Nanobody variants against a polymerase nucleotidyl transferase domain-containing protein

Target, a polymerase nucleotidyl transferase domain-containing protein: MSSWVKFRFSHLRRWREYAEKIAKATADLEPDSEVYVIGGVAEDRITVLSDIDILILIKRIIDSKEKKKLREVILLRAMDFYGLPFDAPVEIHIEDEEGAKRFFELSKKVIKIM

Starting nanobody: QVQLQESGGGLVQAGGSLRLSCTTSGRTSDINALSWFRQAPGEEREFVGAIQWLLGRTYYADSVKGRFTISRDNAKNTFYLQMNSLKTEDTAVYYCAAQQGGRVSDSPDNMDYWGQGTQVTVSS

A model of the two together, with the target as the first chain:
């Protein structure tokens, strides 16, 4: 219990490092995109059960099949080339401009990484 | 480390077709893009085309667009340059190259690994 909690928070405090690794992988694959940290990390409401929520804004229209593929490939590259731990508690949201509107409207704070 | 080996070069008549192969080995999980370049005598290396390794997106120089096609075979760790409607101006040494970091580039300076090259000669 105590060691699991310490292990979990060791990842969560590295949220900026992990977001930057994801941003580098994203730039390799989608150079015109923007990357944000959103959710509890951005709004300072982290618990031991929180994820690091990453919003990736793609500057073209994309469908759900391509969103799923991009999410998979961005994670793979972040882990394989940029050293993101495979057990990092990240949640990646791939959205085009239309899909991203609700994230920006509902967020009290976002942190732009890229 | 990534190793690259070209094959399939040779002599072909104008209007003909030729397929080049580039076999990759080593740490291929790190590759962002695989590219073809060519160099004629007395000229600089010229970008021909690339494939973004994971997404499969392809990019071509204007001079070859519509005539050349890049494809890959994941099971063989090989990617190909299919050259159709060949012209004498396509005569060159063809190189494959790998790029690990950064966005897909058409600059030789951004390539991390190079093959040895294979000669393509297009006769009239």
């Amino acid at each position: 219990m105590s060691s699991w909690v310490k292990f979990r928070f060791s990842h969560l405090r590295r949220w900026r490092e992990y977001a930057e690794k994801i941003a580098k992988a994203t730039a390799d694959l989608e150079p015109d995109s923007e990357v944000y940290v959103i959710g509890g990390v951005a709004e300072d409401r982290i618990t031991v059960l929180s994820d690091i929520d990453i919003l990736i804004l793609i500057k073209r229209i994309i469908d759900s099949k391509e969103k799923k593929k991009l999410r998979e490939v961005i994670l793979l590259r972040a882990m394989d080339f940029y050293g993101l731990p495979f057990d990092a508690p990240v949640e990646i949201h791939i959205e085009d401009e239309e899909g991203a509107k609700r994230f920006f409207e509902l967020s009290k704070k976002v942190i732009k990484i890229m | 480390q990534v190793q690259l080996q070209e094959s399939g070069g040779g002599l072909v008549q104008a209007g003909g077709s030729l397929r080049l192969s580039c076999t990759t080995s080593g740490r291929t999980s790190d590759i962002n893009a695989l590219s073809w370049f060519r160099q004629a005598p007395g000229e600089e290396r010229e970008f021909v085309g690339a494939i973004q390794w994971l997404l499969g997106r392809t990019y071509y120089a204007d001079s070859v667009k519509g005539r050349f096609t890049i494809s890959r075979d994941n099971a063989k760790n090989t990617f190909y340059l299919q050259m159709n409607s060949l012209k004498t101006e396509d005569t060159a040494v063809y190189y494959c190259a790998a790029q690990q970091g950064g966005r897909v580039s058409d600059s030789p300076d951004n390539m991390d690994y190079w093959g040895q090259g294979t000669q393509v000669t297009v006769s009239s």

All structures and binding changes described here were predicted by computation, not observed in experiments.

The first candidate carried p.Ser29Lys/p.Leu54Val/p.Leu55Asp (numbered sequentially along the chain), and there was reason to expect much weaker binding than with the starting nanobody. In CDR2, Leu54 had rested against target Val73 and Leu76, and Leu55 against target Leu29, Leu70 and Val73, while Ser29 in CDR1 only grazed target Asp80. The variant could not be placed reliably. A carboxylate facing that hydrophobic patch was a plausible cause, although the substitutions were not separated. The starting nanobody remained the working design.

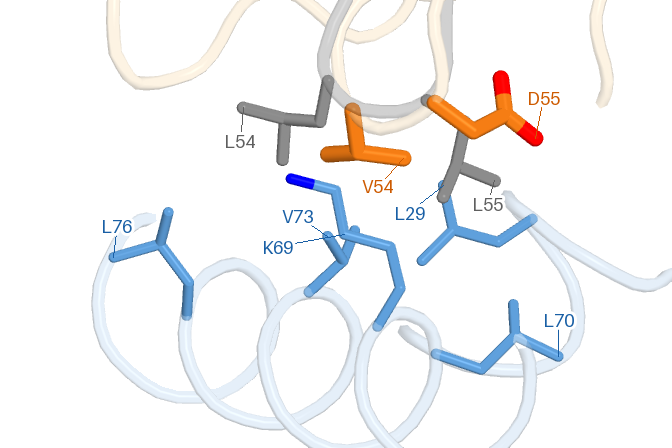
Binder p.Leu54Val/p.Leu55Asp overlaid on the earlier pose, with old side chains in gray, new ones in orange, and target Leu29, Lys69, Leu70, Val73 and Leu76 in blue. Dashes in these pictures mark polar contacts in a single prediction; the text goes by what most predictions agree on, which may be fewer bonds.

The predicted effect of p.Asn32Val/p.Gln100Thr/p.Val104Ile on binding was strongly negative. Asn32 in CDR1 had hydrogen-bonded to the backbone of target Asp28 and leaned on target Arg77. In CDR3, Gln100 had engaged target Arg77 and Phe81, and Val104 had only brushed target Asp28. Valine cannot supply asparagine's side-chain hydrogen bond, but with three changes and no dependable pose, the cause stayed open. The candidate was set aside.

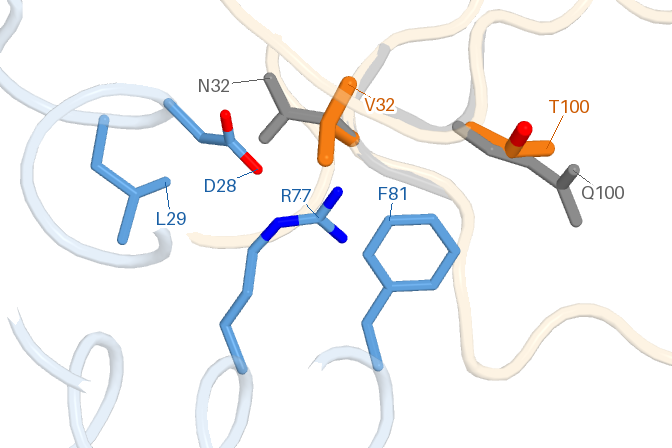
Binder p.Asn32Val/p.Gln100Thr overlaid on the earlier pose, beside target Asp28, Leu29, Arg77 and Phe81.

When p.Asp30Asn was introduced into the working design, predicted binding held about steady. Either residue at this CDR1 position made a backbone hydrogen bond with target Arg77 and lay against target Phe81. The two side chains are nearly the same shape, so the negative charge appeared dispensable. Asp30 was retained.

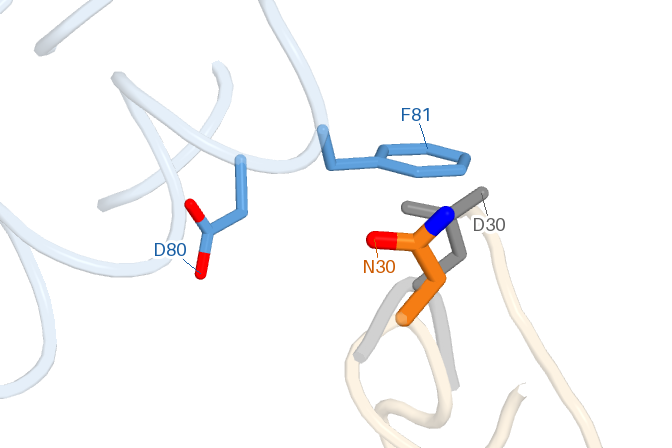
Binder p.Asp30Asn beside target Asp80 and Phe81.

There was reason to expect that p.Asn32Gln weakened binding. Glutamine kept the amide with which Asn32 had reached the backbone of target Asp28, but carried it one methylene farther out, and no trustworthy pose emerged. Hydrogen bonds depend on distance and angle, so the extra length may have spoiled the fit. The binder kept Asn32.

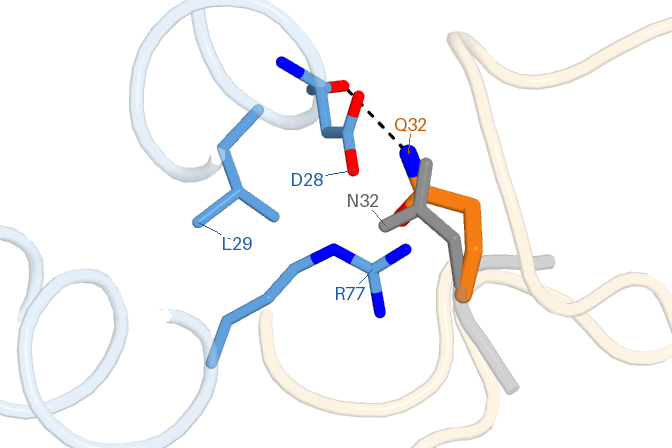
Binder p.Asn32Gln with target Asp28, Leu29 and Arg77.

The computed effect of p.Asp30Arg/p.Gln100Thr/p.Gly101Arg on binding was positive, and this candidate became the working design. Arg30 still touched target Phe81 but lost the backbone hydrogen bond with target Arg77. Thr100 preserved glutamine's backbone bond with that arginine and its contact with Phe81. Gly101 in CDR3 had merely skimmed the target, whereas Arg101 lay against Phe81, a pairing that suits arginine's long chain and flat guanidinium group. Elsewhere, binder Asn32 settled against target Asp28, and binder Arg103 gained a salt bridge with target Asp32. The comparison did not single out any one substitution.

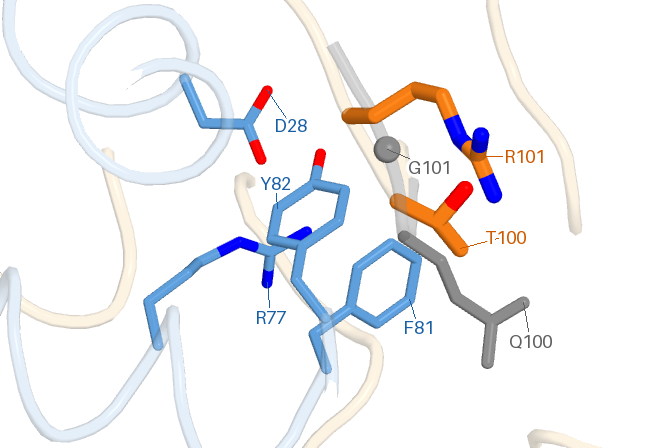
Binder p.Gln100Thr/p.Gly101Arg with target Asp28, Arg77, Phe81 and Tyr82.

When p.Leu54Phe was introduced into this working design, modelled binding declined sharply. Leu54 had been seated against Val73 on a target helix, and the phenylalanine variant found no reliable placement. Hydrophobicity alone seemed insufficient, perhaps because a broad, rigid ring could not fit where leucine did. Leu54 stayed.

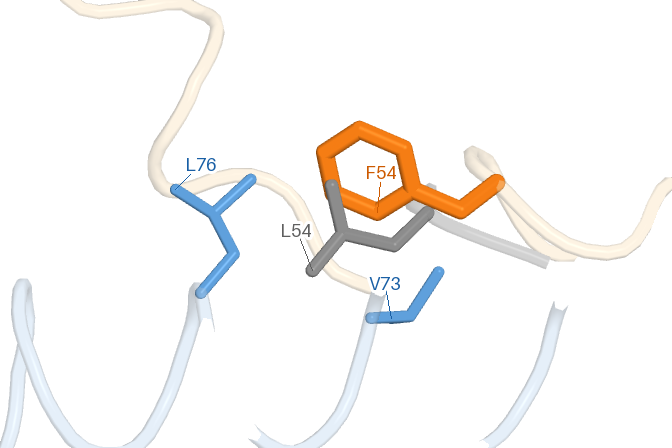
Binder p.Leu54Phe next to target Val73 and Leu76.

With p.Gly102Leu, there was reason to expect far weaker binding. Gly102 in CDR3 had formed a backbone hydrogen bond with target Asp28, and the variant gave no credible complex. Glycine permits a close approach and backbone angles that other residues disfavor, and leucine may have denied the loop either one. The substitution was dropped.

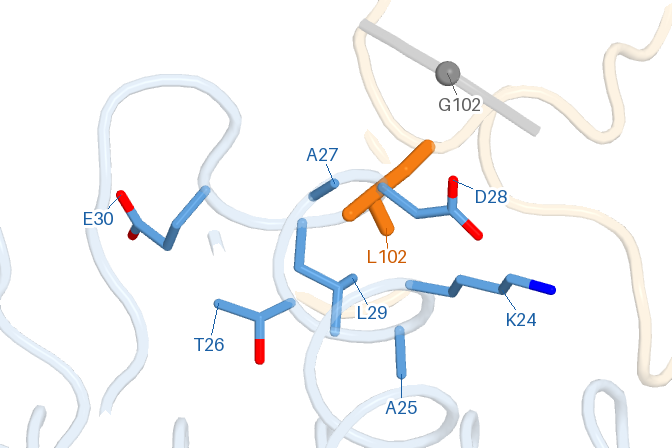
Binder p.Gly102Leu superimposed on the earlier pose, with the target segment from Lys24 to Glu30.

The predicted effect of p.Arg30Asp on binding was positive, and it was carried forward. Restoring the original residue recovered the backbone hydrogen bond with target Arg77 while keeping the contact with target Phe81. Since neutral asparagine had earlier matched aspartate, the advantage probably lay in a short side chain, or in removing a positive charge near Arg77. The result also suggested that the earlier triple substitution owed its gain to Thr100, Arg101 or both.

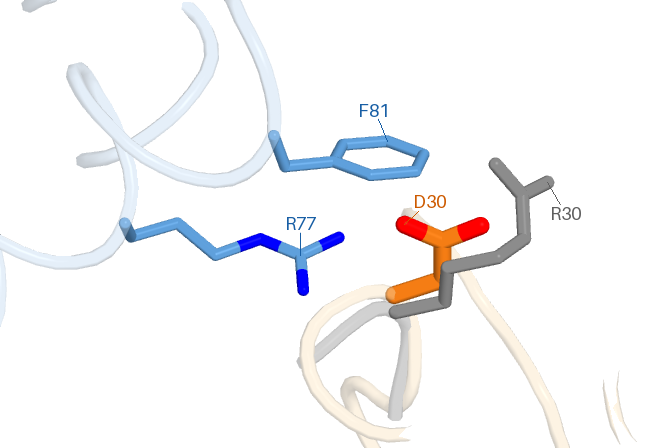
Binder p.Arg30Asp with target Arg77 and Phe81.

When p.Leu55Gly was introduced, predicted binding fell steeply. Leu55 had nestled among target Leu29, Leu70 and Val73, a nonpolar cluster presented by helices. Glycine left no side chain to cover that surface, which may explain why the binder could no longer be positioned with confidence. The working design was unchanged.

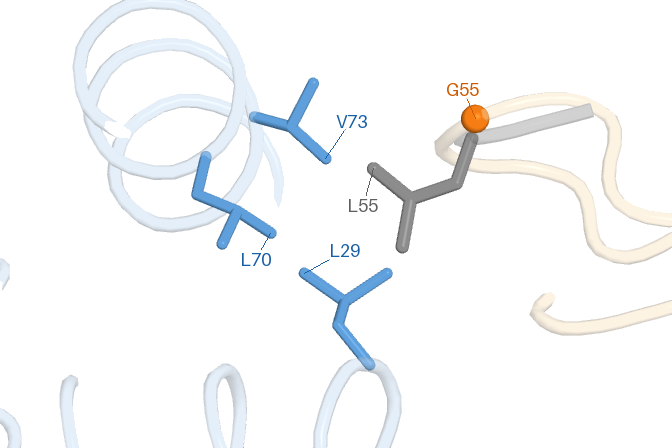
Binder p.Leu55Gly overlaid on the earlier pose, facing target Leu29, Leu70 and Val73.

There was reason to expect that p.Asn32Val, this time alone, made binding much weaker. Asn32 had both touched target Asp28 and hydrogen-bonded to its backbone, whereas the variant had no dependable pose. Valine is similar in size but nonpolar and branched near the backbone. Together with the glutamine result, this suggested a need for a polar group at a particular reach, and Asn32 was kept.

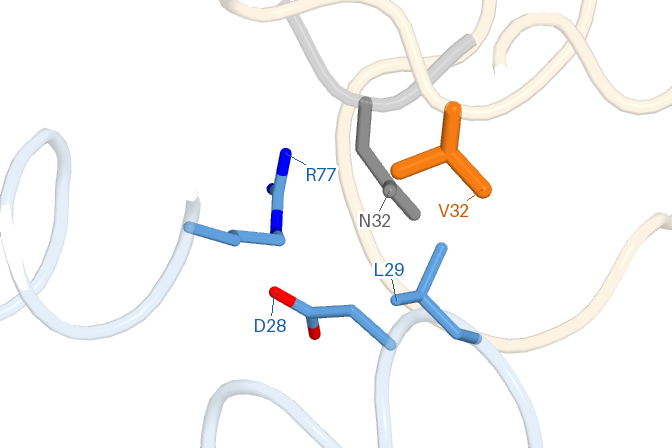
Binder p.Asn32Val near target Asp28, Leu29 and Arg77.

The modelled effect of p.Ile31Glu/p.Thr100Gln/p.Arg103Tyr on binding was strongly negative. Ile31 in CDR1 and Thr100 had made backbone hydrogen bonds with target Arg77, while Arg103 in CDR3 had lain on Pro31 and paired with Asp32 in a target loop. Tyrosine could not reproduce that salt bridge, and glutamate put a charge in place of a hydrophobic side chain. Either may have contributed to the loss of a reliable pose, whereas Gln100 had been compatible with the starting interface. None of the three was adopted.

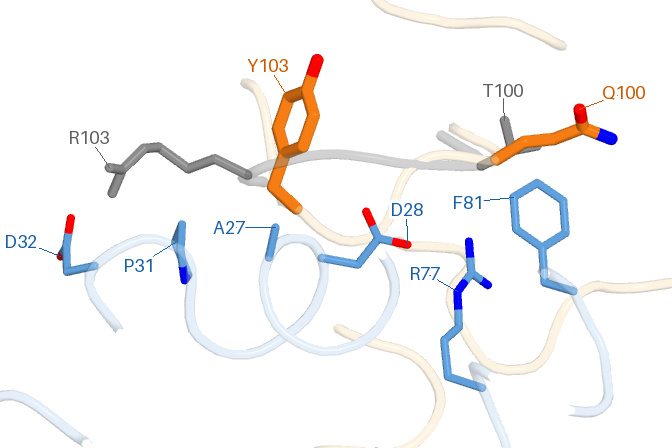
Binder p.Thr100Gln/p.Arg103Tyr superimposed on the earlier pose, with target Pro31, Asp32, Arg77 and Phe81.

When p.Ile31Thr/p.Leu34Asp/p.Arg101Gly was introduced, computed binding declined severely. The candidate removed the Arg101 side chain from target Phe81 and altered Ile31, whose backbone had bonded with target Arg77. Leu34 in CDR1 had no persistent contact with the target, but this position commonly points into a nanobody's core, where aspartate could disturb the fold. No convincing complex was obtained, the possible causes could not be separated, and the candidate was discarded.

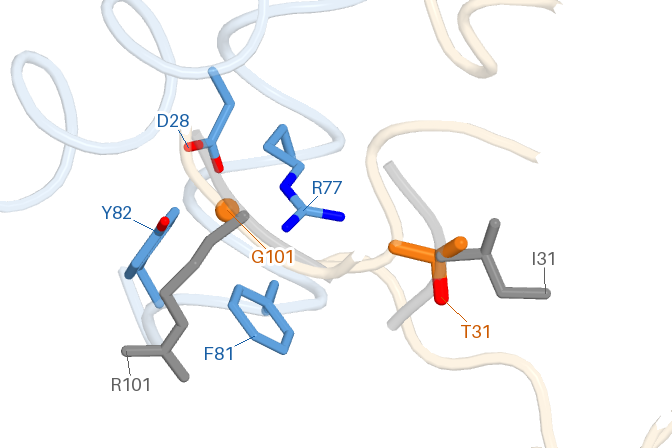
Binder p.Ile31Thr/p.Arg101Gly overlaid on the earlier pose, with target Asp28, Arg77, Phe81 and Tyr82.

For p.Gly102Val, there was reason to expect a large loss of binding. Although smaller than leucine, valine likewise left the binder without a reliable placement. The backbone hydrogen bond with target Asp28 seemed to depend on a spacing or loop shape that even a modest branched side chain upset. Gly102 remained.

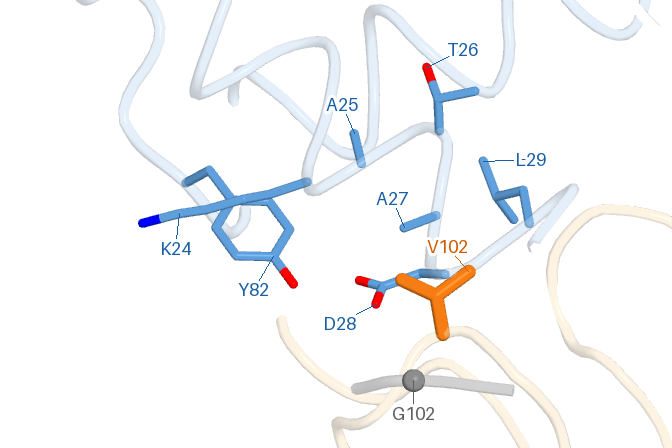
Binder p.Gly102Val laid over the earlier pose, with target Lys24 to Leu29 and Tyr82.

The predicted effect of p.Leu55Phe on binding was heavily negative. Leucine had fitted against target Leu29, Leu70 and Val73, but the aromatic variant yielded no trustworthy pose. With both glycine and phenylalanine disfavored, this patch appeared to select for size and shape as well as hydrophobicity. Leu55 was retained.

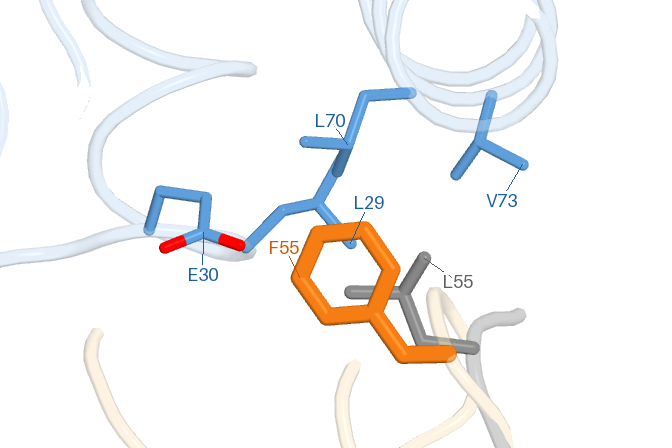
Binder p.Leu55Phe superimposed on the earlier pose, beside target Leu29, Glu30, Leu70 and Val73.

When p.Trp53Arg was introduced, predicted binding improved, and the candidate became the working design. Trp53 in CDR2 had made no lasting contact with the target, and Arg53 lay near target Arg77, where like charges would ordinarily repel. The contacts therefore did not explain the gain. An indirect effect on the loop carrying Leu54 and Leu55 was possible but unproven.

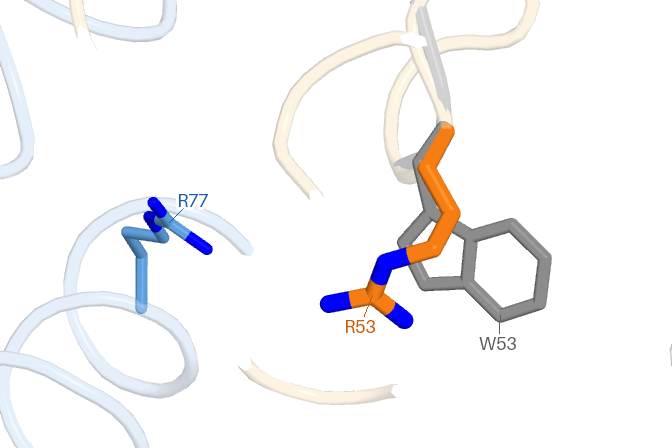
Binder p.Trp53Arg near target Arg77.

There was reason to expect that p.Leu54Asp made binding far weaker. In the working design, Leu54 now lay against target Leu29, Val73 and Arg77, and its replacement left no credible pose. Aspartate might in principle pair with the arginine, but the cost of stripping water from a carboxylate beside nonpolar residues probably dominated. As with phenylalanine, the result pointed to a need for an aliphatic side chain, and Leu54 stayed.

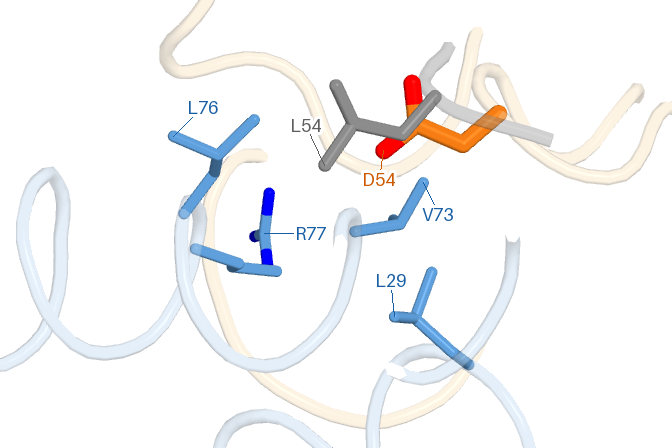
Binder p.Leu54Asp with target Leu29, Val73, Leu76 and Arg77.

The computed effect of p.Thr100Asn on binding was roughly neutral. Asparagine maintained threonine's backbone hydrogen bond with target Arg77. A contact made through the main chain can survive a change of side chain, which probably accounted for the tolerance between these small polar residues. The working design kept Thr100.

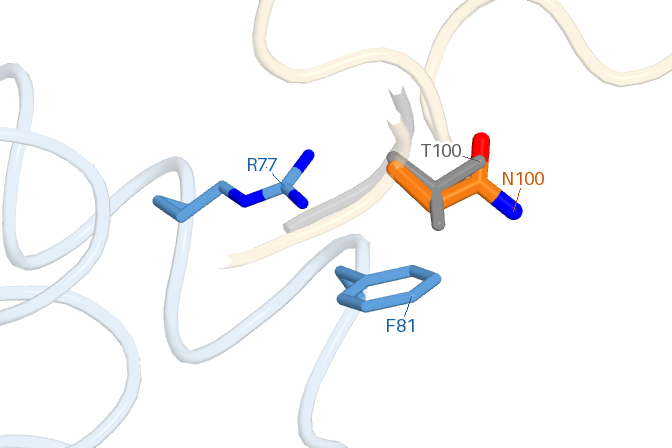
Binder p.Thr100Asn beside target Arg77 and Phe81.

When p.Asn32Gly/p.Gln52Leu/p.Arg101Lys was introduced, modelled binding dropped sharply. Previously, Asn32 had bonded to target Asp28, Gln52 in CDR2 had grazed target Leu29, and Arg101 had rested on target Phe81. The variant took a different pose, with Leu52 against target Phe86, Gly32 just reaching that same residue, and Lys101 against target Phe7. Losing Asn32 was a plausible contributor, given the earlier results there, but was not isolated. The candidate was not carried forward.

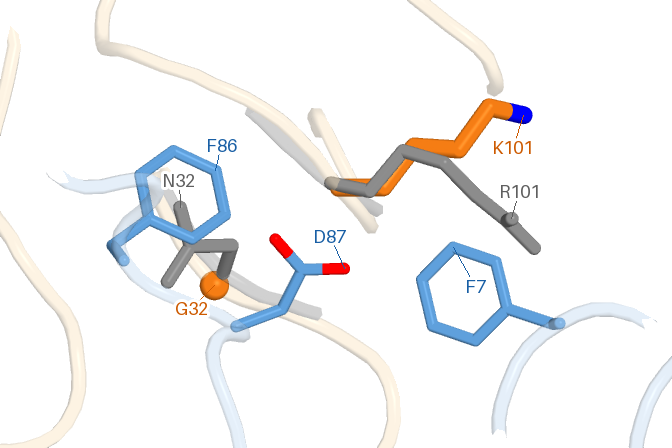
Binder p.Asn32Gly/p.Arg101Lys, with the previous binder overlaid on the new pose near target Phe7, Phe86 and Asp87.

With p.Gly102Lys, there was reason to expect much weaker binding. Lysine offered flexibility and a positive charge where glycine had made its backbone hydrogen bond with the acidic target Asp28, yet no reliable complex resulted. That leucine, valine and lysine all fared poorly suggested that the position needed glycine's small size or conformational freedom. Gly102 was kept.

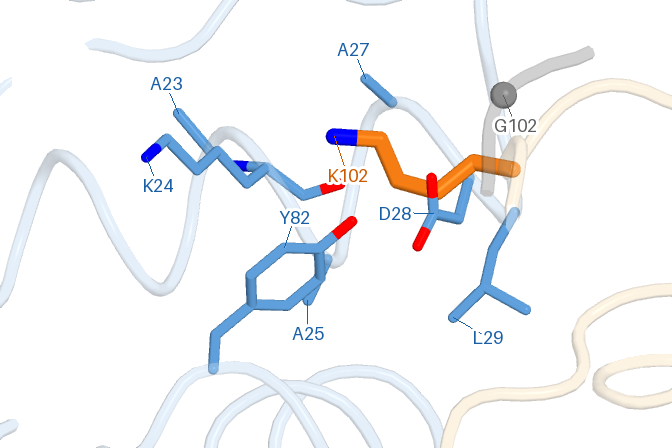
Binder p.Gly102Lys laid over the earlier pose, with target residues including Lys24, Ala27, Asp28, Leu29 and Tyr82.

The best design overall differed from the start by p.Trp53Arg/p.Gln100Thr/p.Gly101Arg. It was predicted to bind far better than the starting nanobody, through a confidently modelled interface.

Its sequence was: QVQLQESGGGLVQAGGSLRLSCTTSGRTSDINALSWFRQAPGEEREFVGAIQRLLGRTYYADSVKGRFTISRDNAKNTFYLQMNSLKTEDTAVYYCAAQTRGRVSDSPDNMDYWGQGTQVTVSS

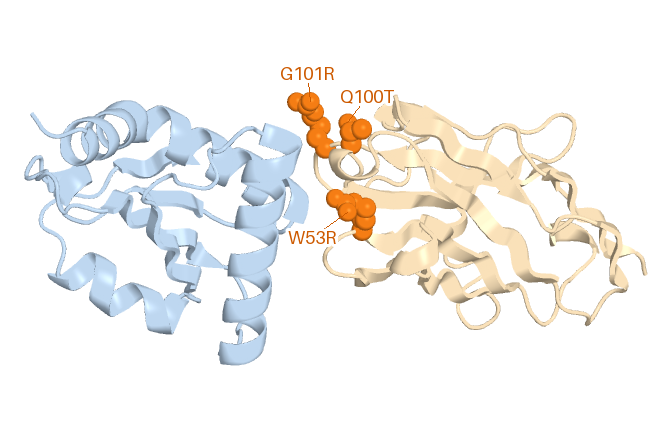
The whole final complex, with the target in pale blue, the binder in pale orange, and the side chains that differ from the start as orange spheres.

Taken together, the predictions favored a binder that covered the target's hydrophobic patch of Leu29, Leu70 and Val73 with leucines at positions 54 and 55, and held target Asp28 through Asn32 and the backbone of Gly102. These four binder positions tolerated none of the replacements tried. At target Arg77 and Phe81, the predictions favored backbone hydrogen bonds from short polar residues, aspartate or asparagine at binder position 30 and threonine or asparagine at 100, together with Arg101 against the aromatic ring. Binder Arg57 formed salt bridges with target Glu30 and Glu66, and binder Arg103 with target Asp32, although neither was tested alone. Arginine was also preferred to tryptophan at binder position 53, for reasons the contacts did not reveal. The changes to avoid, by these predictions, were a negative charge or an aromatic ring in the leucine pair, removal of the side chain at 55, a longer or nonpolar residue at 32, arginine at 30, and added bulk at 102.